# Design review: an antibody Fv against an HTH cro/C1-type domain

A helical lysine stood out in a binding site otherwise rich in glutamines, small residues and aliphatic side chains. It belonged to the target, an HTH cro/C1-type domain-containing protein from Pseudomonadota. All structures and binding outcomes described here were computed, not measured.

Target sequence: MSSHQALVTPSQLGLILQATRKTHSLSQAALAKRIGLSQSRVSQLEQHAEELSVGQLLAWCAALDLQLAIGTRDGSADAQRFTEW

Starting Fv: VH: EVQLVQSGAEVKKPGASVKVSCKASGYTSNIYTMHWVRQAPGQGLEWIGGIILFIGSTKYRQKFQGRVTMTADTSTSTVYMELSSLRSEDTAVYYCARVRFYKTSRGNALVIDVWGQGTLVTVSS VL: DVQVTQSPSSLSASVGDRVTITCRSSQSLLDDDGKNDLSWYLHKPGKAPQLLIYEASNRASGVPDRFSGSGSGTDFTLTISSLQPEDFATYYCMQDRYWPYTFGQGTKVEIK

A model of the two together, with the target as the first chain:
């Protein structure tokens, strides 16, 4: 059973997207072509993922074989709780 | 300071499996990739595969595909590597290594910055 | 697989010597983000490997300034400006631009 964590910051998302792209041996230009962005925009979004639109994020995930999940705060067994306050 | 502490040495027979653990201590963020690298006697370093802890995504070098499984328990900051169908040539020191993300003025750097102490796995009849 | 070849395979040196190790990649390691996906490690028997240089030229935190890295594309160099007793070890370069990630065969630096 794989462990999942809730995304807390855009920096976490950007780092995950970049790391996953590299495991696919994709350049930023190659990914950009697949999802309809420029290389420079991919570079910017990896560093500043807060600028991603939902549509861009979904296309990016599809290109990297990633799936987004949405859960409640008391969630399923596969979801991790959000940061406690 | 982050330290990676691996499980102890193992002696196995051909055909068996081994599961090596690697626990990260000090800094508990789960936003990193853990790689596994081995060094057979008299040989250099050989990359085996890696796992992105946050999402559980794994990728293995082709020669290990089908024999290696990497898993993570993010609640304990522990990564496991299981290698099955062991052969004598799998005798090696197995290292876990963390890929840390450095933010720089030119963007993010992803680099192995911390290694575990190594786990000797000996496969003999 | 991308081949990464180190030269020399071994060398003998004295404390205080300047040491140069090269690493040549069969394909360019300069990615389209302007970075070279090449790192250098120090490894002593019985110890964990230690990161020295990342992205070809950036010293890792805590690494003495006698260690420097240079190069781009296919040719890279690690330089130790004044060898110290603790620097006798095996040095590896590693590329992480292309799957699968690969290490050089190592350069053993021995005391003369």
């Amino acid at each position: 059973m794989s462990s999942h964590q809730a995304l807390v910051t855009p920096s976490q998302l950007g780092l995950i997207l970049q790391a996953t792209r590299k495991t696919h041996s994709l350049s930023q230009a190659a990914l950009a072509k697949r999802i309809g962005l420029s290389q420079s925009r991919v570079s910017q979004l990896e560093q500043h993922a807060e600028e991603l639109s939902v549509g861009q994020l979904l296309a990016w995930c599809a290109a990297l074989d990633l799936q987004l999940a949405i859960g409640t705060r008391d969630g399923s067994a596969d979801a991790q709780r959000f940061t406690e306050w | 300071e982050v330290q990676l502490v691996q499980s102890g040495a193992e002696v196995k027979k051909p055909g068996a499996s081994v599961k090596v653990s690697c626990k990260a201590s000090g800094y508990t963020s789960n936003i990193y990739t853990m790689h596994w690298v081995r060094q057979a006697p008299g040989q250099g370093l050989e990359w085996i595969g890696g796992i992105i802890l946050f999402i559980g995504s794994t990728k293995y070098r082709q020669k290990f595909q089908g024999r290696v499984t990497m898993t993570a328990d993010t609640s304990t900051s522990t990564v496991y590597m299981e290698l099955s169908s062991l052969r004598s040539e799998d005798t090696a020191v197995y290292y876990c290594a963390r890929v840390r993300f450095y933010k720089t003025s030119r963007g993010n750097a992803l680099v192995i910055d911390v290694w575990g102490q190594g786990t000797l796995v000996t496969v003999s009849s | 697989d991308v081949q990464v070849t180190q030269s020399p395979s071994s060398l003998s040196a004295s404390v205080g010597d300047r040491v140069t190790i090269t690493c040549r990649s069969s394909q360019s390691l300069l990615d389209d983000d302007g970075k070279n996906d090449l790192s250098w490690y120090l490894h002593k028997p019985g110890k964990a490997p230690q990161l020295l240089i990342y992205e070809a030229s950036n010293r890792a935190s805590g690494v003495p300034d006698r260690f420097s890295g240079s190069g781009s594309g296919t040719d890279f160099t690690l330089t130790i400006s004044s060898l110290q007793p603790e620097d006798f070890a095996t040095y590896y370069c590693m590329q992480d631009r292309y799957w699968p990630y690969t290490f050089g065969q190592g350069t053993k630096v021995e005391i003369k």

Numbering is sequential along each chain and follows no antibody scheme. Binder residues carry VH or VL, and all others belong to the target. Each trial was built on the best design so far, the incumbent, and compared with it.

In the starting model, the VH loops covered the helix bearing Leu15, Gln18, Ala19 and Lys22, while CDR-L1 reached Lys22, Gln28, Ala29 and Gln39.

## The central helix and its flanks

Trial 1 combined VH p.Asn30Asp and VH p.Leu110Ile, and the predicted verdict was destabilizing for binding. VH Asn30 had grazed Gln5, while VH Leu110 in CDR-H3 had rested against Gln18, Ala19 and Lys22. The variant could not be placed reliably. Either the added charge or the branching nearer the backbone may have been responsible.

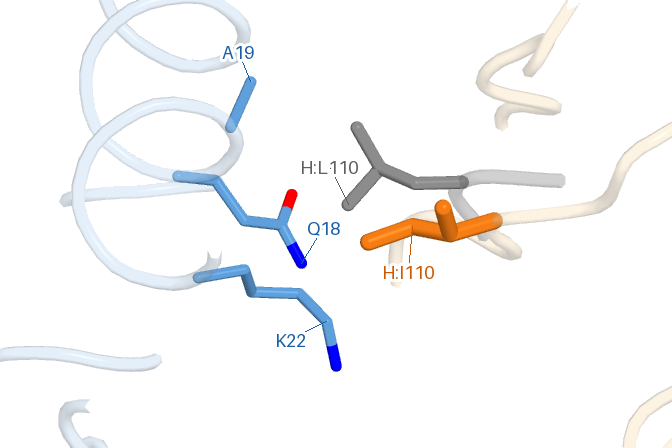
VH p.Leu110Ile is shown with the old side chain gray, the new one orange, and target Gln18, Ala19 and Lys22 blue. Here and below, any dashes link polar atoms that lie close in one sampled model; some don't hold up in repeat predictions, and the text doesn't count them.

Per the model, VH p.Arg106Lys with VL p.Asp32Ser probably impaired recognition in trial 2. VH Arg106 had only brushed Gln47, whereas VL Asp32 had hydrogen-bonded to the backbone of Gln28 and Ala29. No dependable pose emerged. A short, neutral serine might not sustain those bonds, although the mutations were not separated.

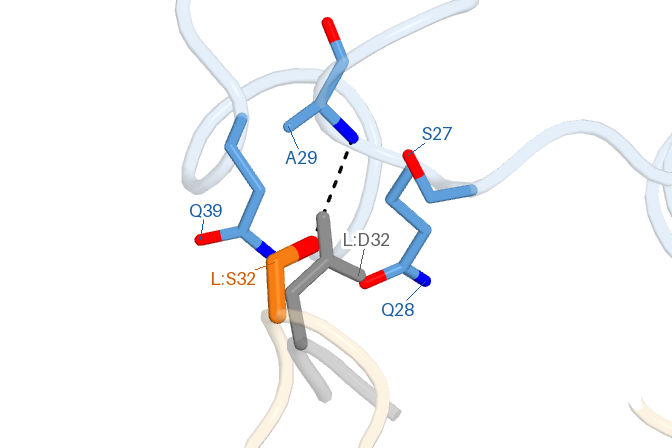
VL p.Asp32Ser is shown beside target Gln28, Ala29 and Gln39.

Swapping in VH p.Phe54Ile in trial 3 gave predicted binding much like that of the incumbent, which was retained. The CDR-H2 ring had touched Gln5, Ala6, Leu7 and Ile16, and isoleucine kept Gln5 and Ile16. A smaller hydrophobic group apparently sufficed.

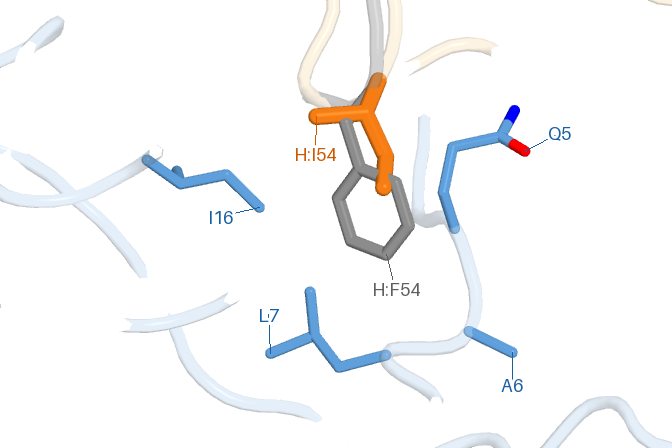
VH p.Phe54Ile is shown with target Gln5, Ala6, Leu7 and Ile16.

In trial 4, our calculations indicated that VH p.Asn108Leu with VL p.Asp96Glu disfavored complex formation. VH Asn108 had lain against Leu15 and hydrogen-bonded to Gln18 through both backbone and side chain. VL Asp96 had scarcely reached Lys22. Leucine cannot reproduce an amide's hydrogen bonding, but the uncertain pose and paired mutations left the cause open.

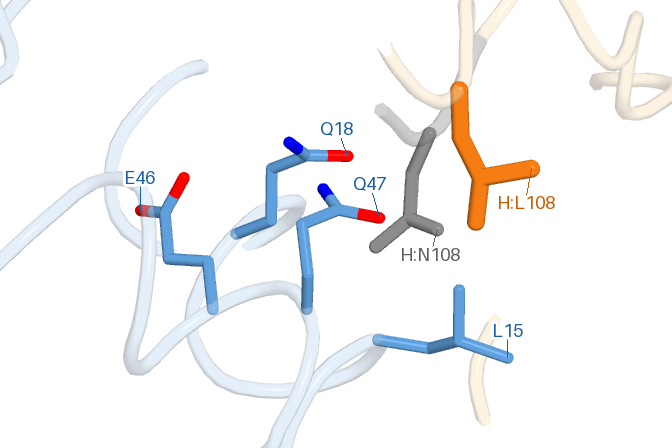
VH p.Asn108Leu is shown near target Leu15, Gln18, Glu46 and Gln47.

## The VL loops around Thr23 and Gln28

The trial 5 variant, VL p.Asp33Asn, gained predicted affinity and became the incumbent. The CDR-L1 aspartate had made only glancing contact with Gln28, but asparagine hydrogen-bonded to Gln28, Gln39 and Ser43. An amide both donates and accepts hydrogen bonds, which probably suited this neutral polar patch. Elsewhere, the VH Thr104 backbone gained a bond to Gln47, and VL Asp32 settled against Gln39.

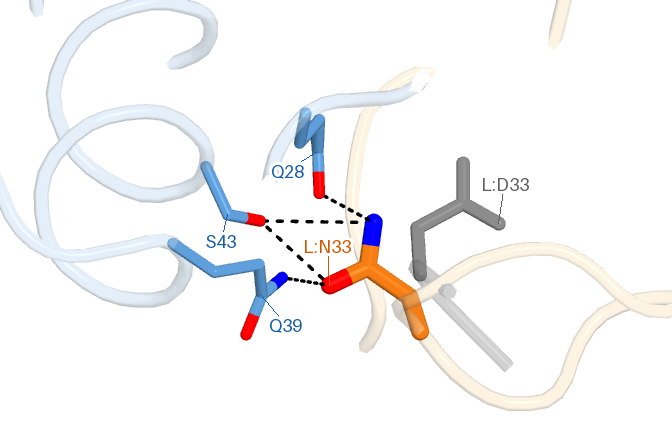
VL p.Asp33Asn is shown among target Gln28, Gln39 and Ser43.

Relative to the incumbent, VL p.Trp99Met seemed to favor the modelled complex in trial 6, and it was carried forward. This CDR-L3 position traded a backbone hydrogen bond to Ser25 for packing against Thr23. Flexible methionine may have fitted the helix end better than a rigid indole.

The contacts did not fully explain the gain. VH Lys59 lost its bond to the Thr23 backbone, and Lys22 lost both its packing with VH Leu110 and its salt bridge with VL Asp37.

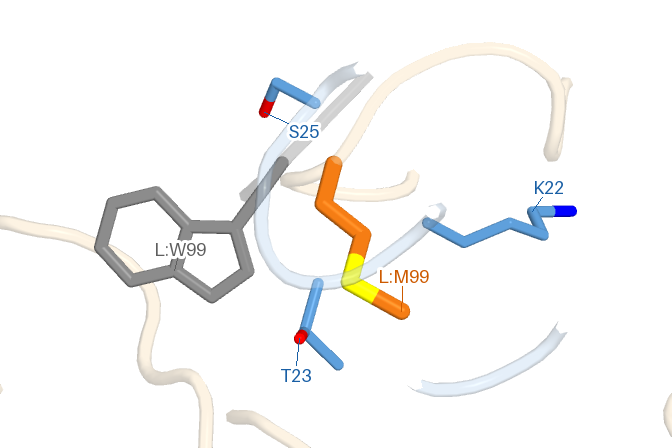
VL p.Trp99Met is shown beside target Lys22, Thr23 and Ser25.

## The VH loops around Ala19 and Gln47

Trial 7 paired VH p.Ile52Tyr with VH p.Leu110His, and the computed verdict was strongly destabilizing for binding. VH Ile52 in CDR-H2 had covered Ala19 and Thr20, and VH Leu110 had leaned on Gln18. The model found no convincing arrangement. Larger, more polar rings may have crowded the helix, but neither could be blamed individually.

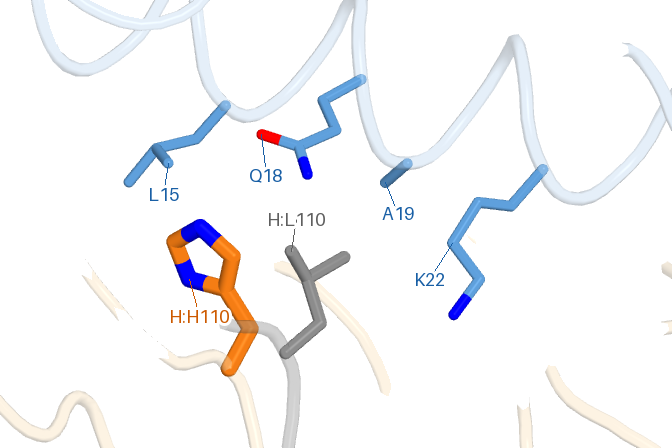
VH p.Leu110His is overlaid on the incumbent's pose near target Leu15, Gln18, Ala19 and Lys22.

Per the model, VH p.Ile52Leu with VL p.Met99Gly probably impaired recognition severely in trial 8. The replaced residues had together covered Ala19, Thr20 and Thr23, and the variant's placement was unresolved. Glycine left no side chain to meet Thr23, though this trial could not isolate that cost.

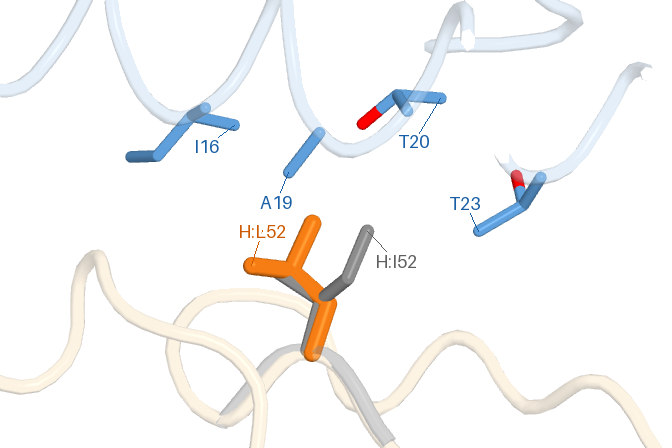
VH p.Ile52Leu is overlaid on the incumbent's pose near target Ile16, Ala19, Thr20 and Thr23.

With VH p.Ile52Leu swapped in alone, trial 9 ended up with a far weaker predicted binder. Again no trustworthy pose appeared, and this mutation was sufficient for a loss like the preceding one. Leucine and isoleucine share size and hydrophobic character, so the fit over Ala19 and Thr20, or the loop's conformation, probably depended on beta branching.

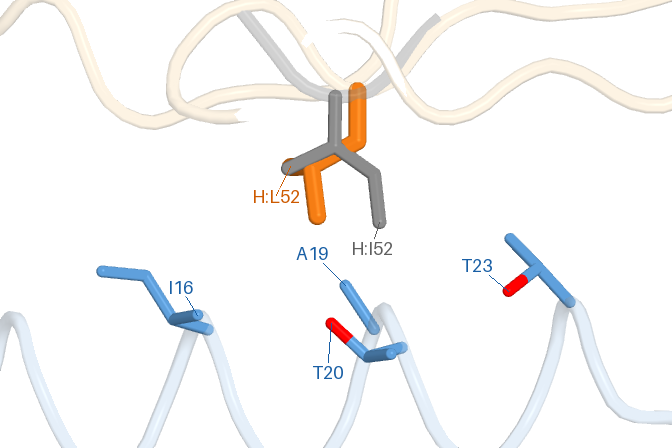
VH p.Ile52Leu is shown with target Ile16, Ala19, Thr20 and Thr23.

Calculations for trial 10 indicated that VH p.Arg106Gly disfavored complex formation. The arginine had no persistent target contact in the incumbent, and glycine merely skimmed Ser43 and Gln47. However, VH Lys103 and VH Thr104 lost their hydrogen bonds with Gln47, and VH Lys103 also lost its packing there. Glycine may have loosened the CDR-H3 conformation that presented them.

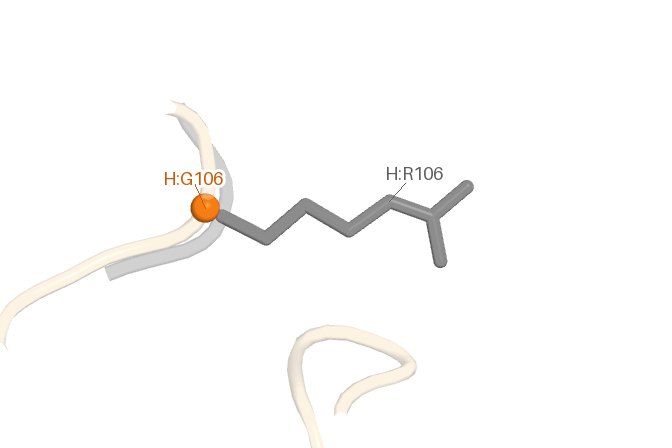
VH p.Arg106Gly is shown with no target residue close enough to draw.

## CDR-L1 at Gln28, Ala29 and Gln39

In trial 11, variant VL p.Asp32His showed a large loss of predicted affinity. The aspartate had bonded to the backbone of Gln28 and Ala29 while nestling against Gln28 and Gln39. Histidine yielded no credible pose. A compact carboxylate suits exposed backbone NH groups near the start of a helix, and the bulkier ring presumably could not substitute.

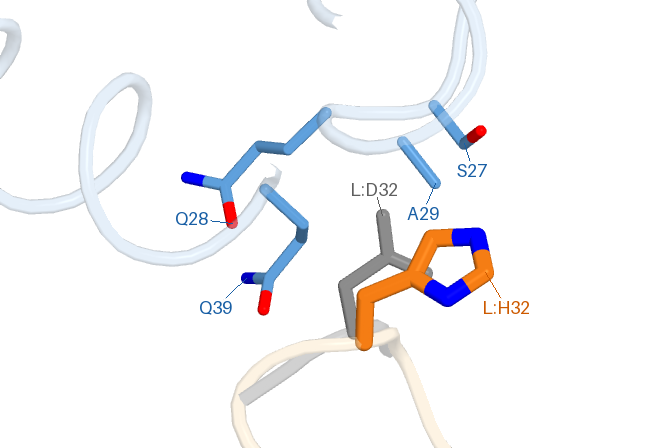
VL p.Asp32His is overlaid on the incumbent's pose near target Gln28, Ala29 and Gln39.

Relative to the incumbent, VL p.Asp32Asn seemed to disfavor the modelled complex strongly in trial 12. Its contacts could not be assigned. Asparagine nearly preserves aspartate's shape, so the result suggested that the Gln28 and Ala29 backbone needed the negative charge or the paired acceptor oxygens.

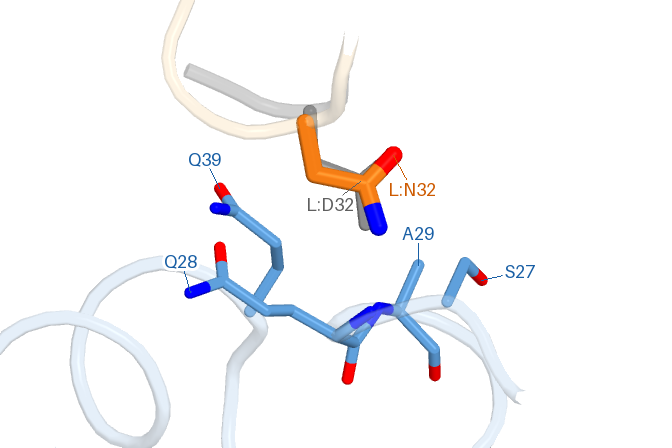
VL p.Asp32Asn is overlaid on the incumbent's pose beside target Ser27, Gln28, Ala29 and Gln39.

Trial 13 introduced VL p.Asn33His, and the predicted verdict was strongly destabilizing for binding. Asparagine had linked Gln28, Gln39 and Ser43, whereas the histidine variant had no reliable placement. Histidine can also donate and accept hydrogen bonds, so the amide's size and geometry probably mattered too.

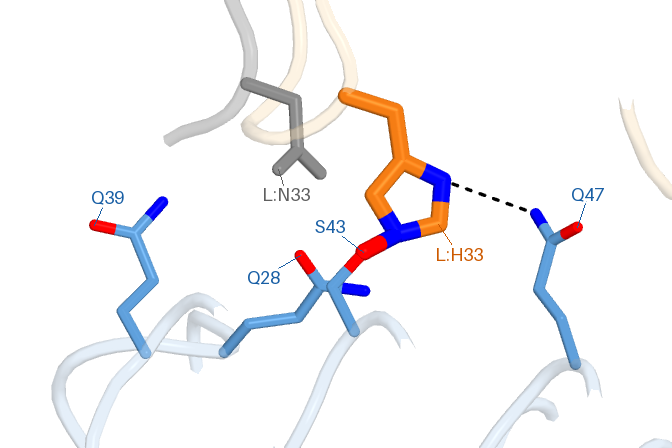
VL p.Asn33His is shown among target Gln28, Gln39, Ser43 and Gln47.

## The Ile16 to Lys22 face and its surrounding loops

Per the model, VH p.Leu110Asn probably impaired recognition in trial 14. Packing against Gln18 gave way to a hydrogen bond with Lys22. VH Asn108 gained contact with Gln47, while VH Thr74 lost contact with Gln5. The new bond apparently did not repay the loss of nonpolar cover and the cost of desolvating an amide.

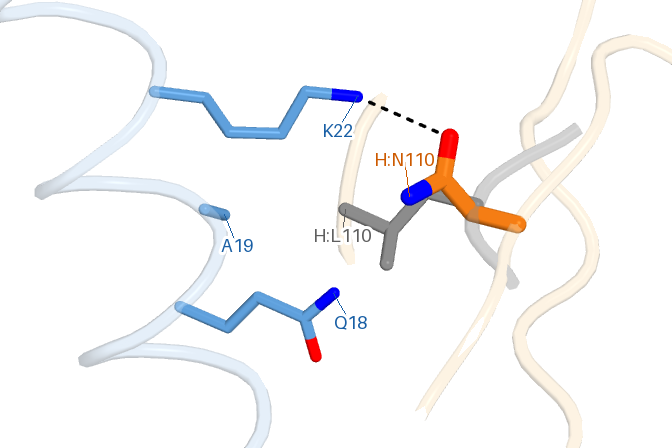
VH p.Leu110Asn is shown beside target Gln18, Ala19 and Lys22.

Swapping in VH p.Asp113Ala in trial 15 produced a weaker predicted binder. Neither residue consistently touched the target, yet VH Lys103 and VH Thr104 again lost their hold on Gln47. The aspartate may have supported CDR-H3 from its base.

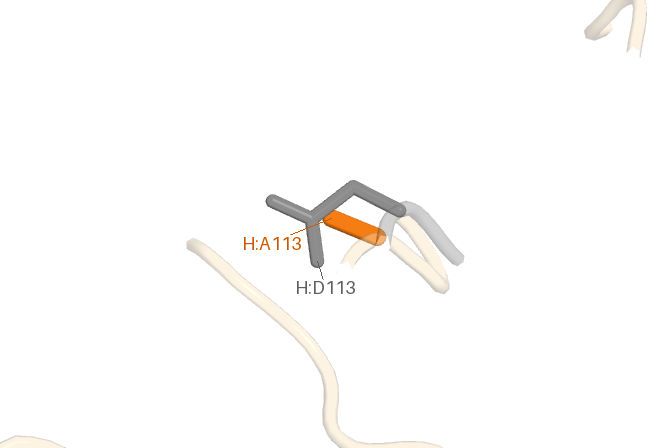
VH p.Asp113Ala is shown with no target residue within drawing distance.

Our calculations indicated that VH p.Ile55Val was roughly neutral toward complex formation in trial 16, so the incumbent stayed. Isoleucine had rested on Ile16, and valine met Leu66 instead. Exchanging hydrophobic partners seemed to cost this CDR-H2 position little.

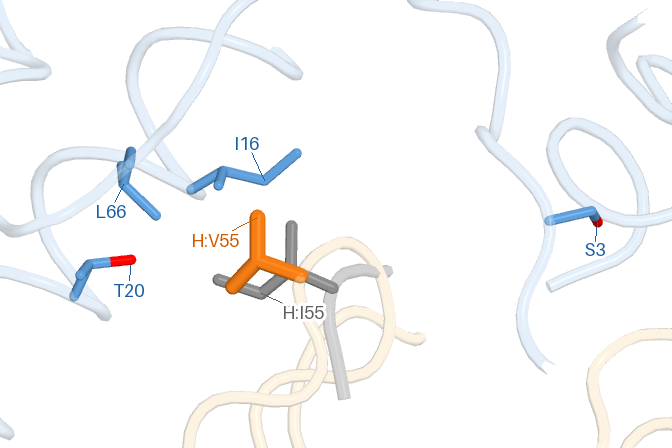
VH p.Ile55Val is shown near target Ser3, Ile16, Thr20 and Leu66.

The trial 17 variant, VH p.Thr33Val with VL p.Asp37Glu, gained predicted affinity and became the incumbent. Threonine and valine alike only grazed Ala19. VL Asp37 had lacked a lasting contact, but VL Glu37 formed a salt bridge with Lys22, plausibly through its longer reach. VH Asn108 also gained a hydrogen bond to Gln47. Neither mutation was tested alone, so the gain belonged to the pair.

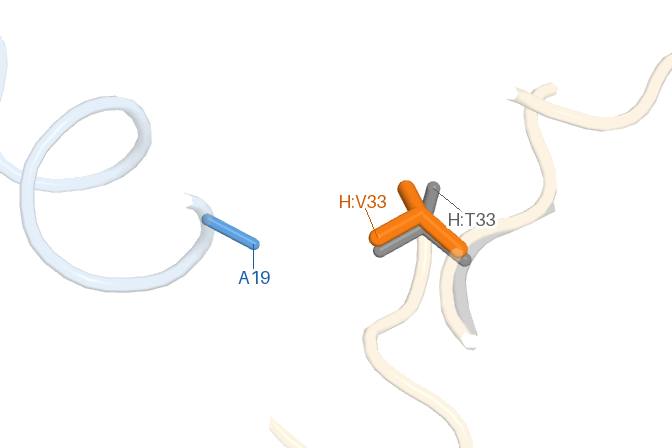
VH p.Thr33Val is shown beside target Ala19.

## The interface as a whole

The best design came from trial 17 and carried VH p.Thr33Val, VL p.Asp33Asn, VL p.Asp37Glu and VL p.Trp99Met. Its predicted binding ranked far above that of the start, with moderate confidence in the modelled interface.

Final Fv: VH: EVQLVQSGAEVKKPGASVKVSCKASGYTSNIYVMHWVRQAPGQGLEWIGGIILFIGSTKYRQKFQGRVTMTADTSTSTVYMELSSLRSEDTAVYYCARVRFYKTSRGNALVIDVWGQGTLVTVSS VL: DVQVTQSPSSLSASVGDRVTITCRSSQSLLDDNGKNELSWYLHKPGKAPQLLIYEASNRASGVPDRFSGSGSGTDFTLTISSLQPEDFATYYCMQDRYMPYTFGQGTKVEIK

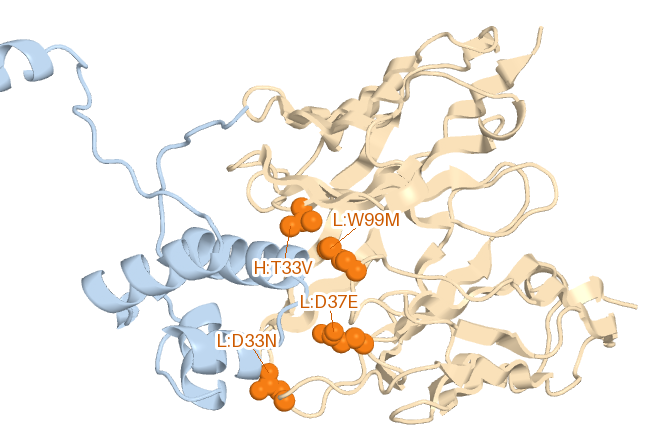
The whole complex is shown with the target pale blue, the binder pale orange, and side chains that differ from the start as orange spheres.

Over the central helix, the predictions favored hydrophobic cover, with beta-branched VH Ile52 on Ala19 and Thr20 and VH Leu110 on Gln18 and Lys22. VH positions 54 and 55 each tolerated a smaller hydrophobic residue, and VL Met99 was preferred to tryptophan beside Thr23.

On the polar flank, they favored the VL Asp32 carboxylate against the Gln28 and Ala29 backbone, and the VL Asn33 amide among Gln28, Gln39 and Ser43. Support for VH Asn108 at Gln18, and for VL Glu37 at Lys22 alongside VH Val33, came only from paired mutations.

The predictions argued against leucine at VH 52, asparagine at VH 110, a neutral residue at VL 32 and histidine at VL 33. They also favored keeping VH Arg106 and VH Asp113, which made little or no target contact but appeared to hold CDR-H3 against Gln47.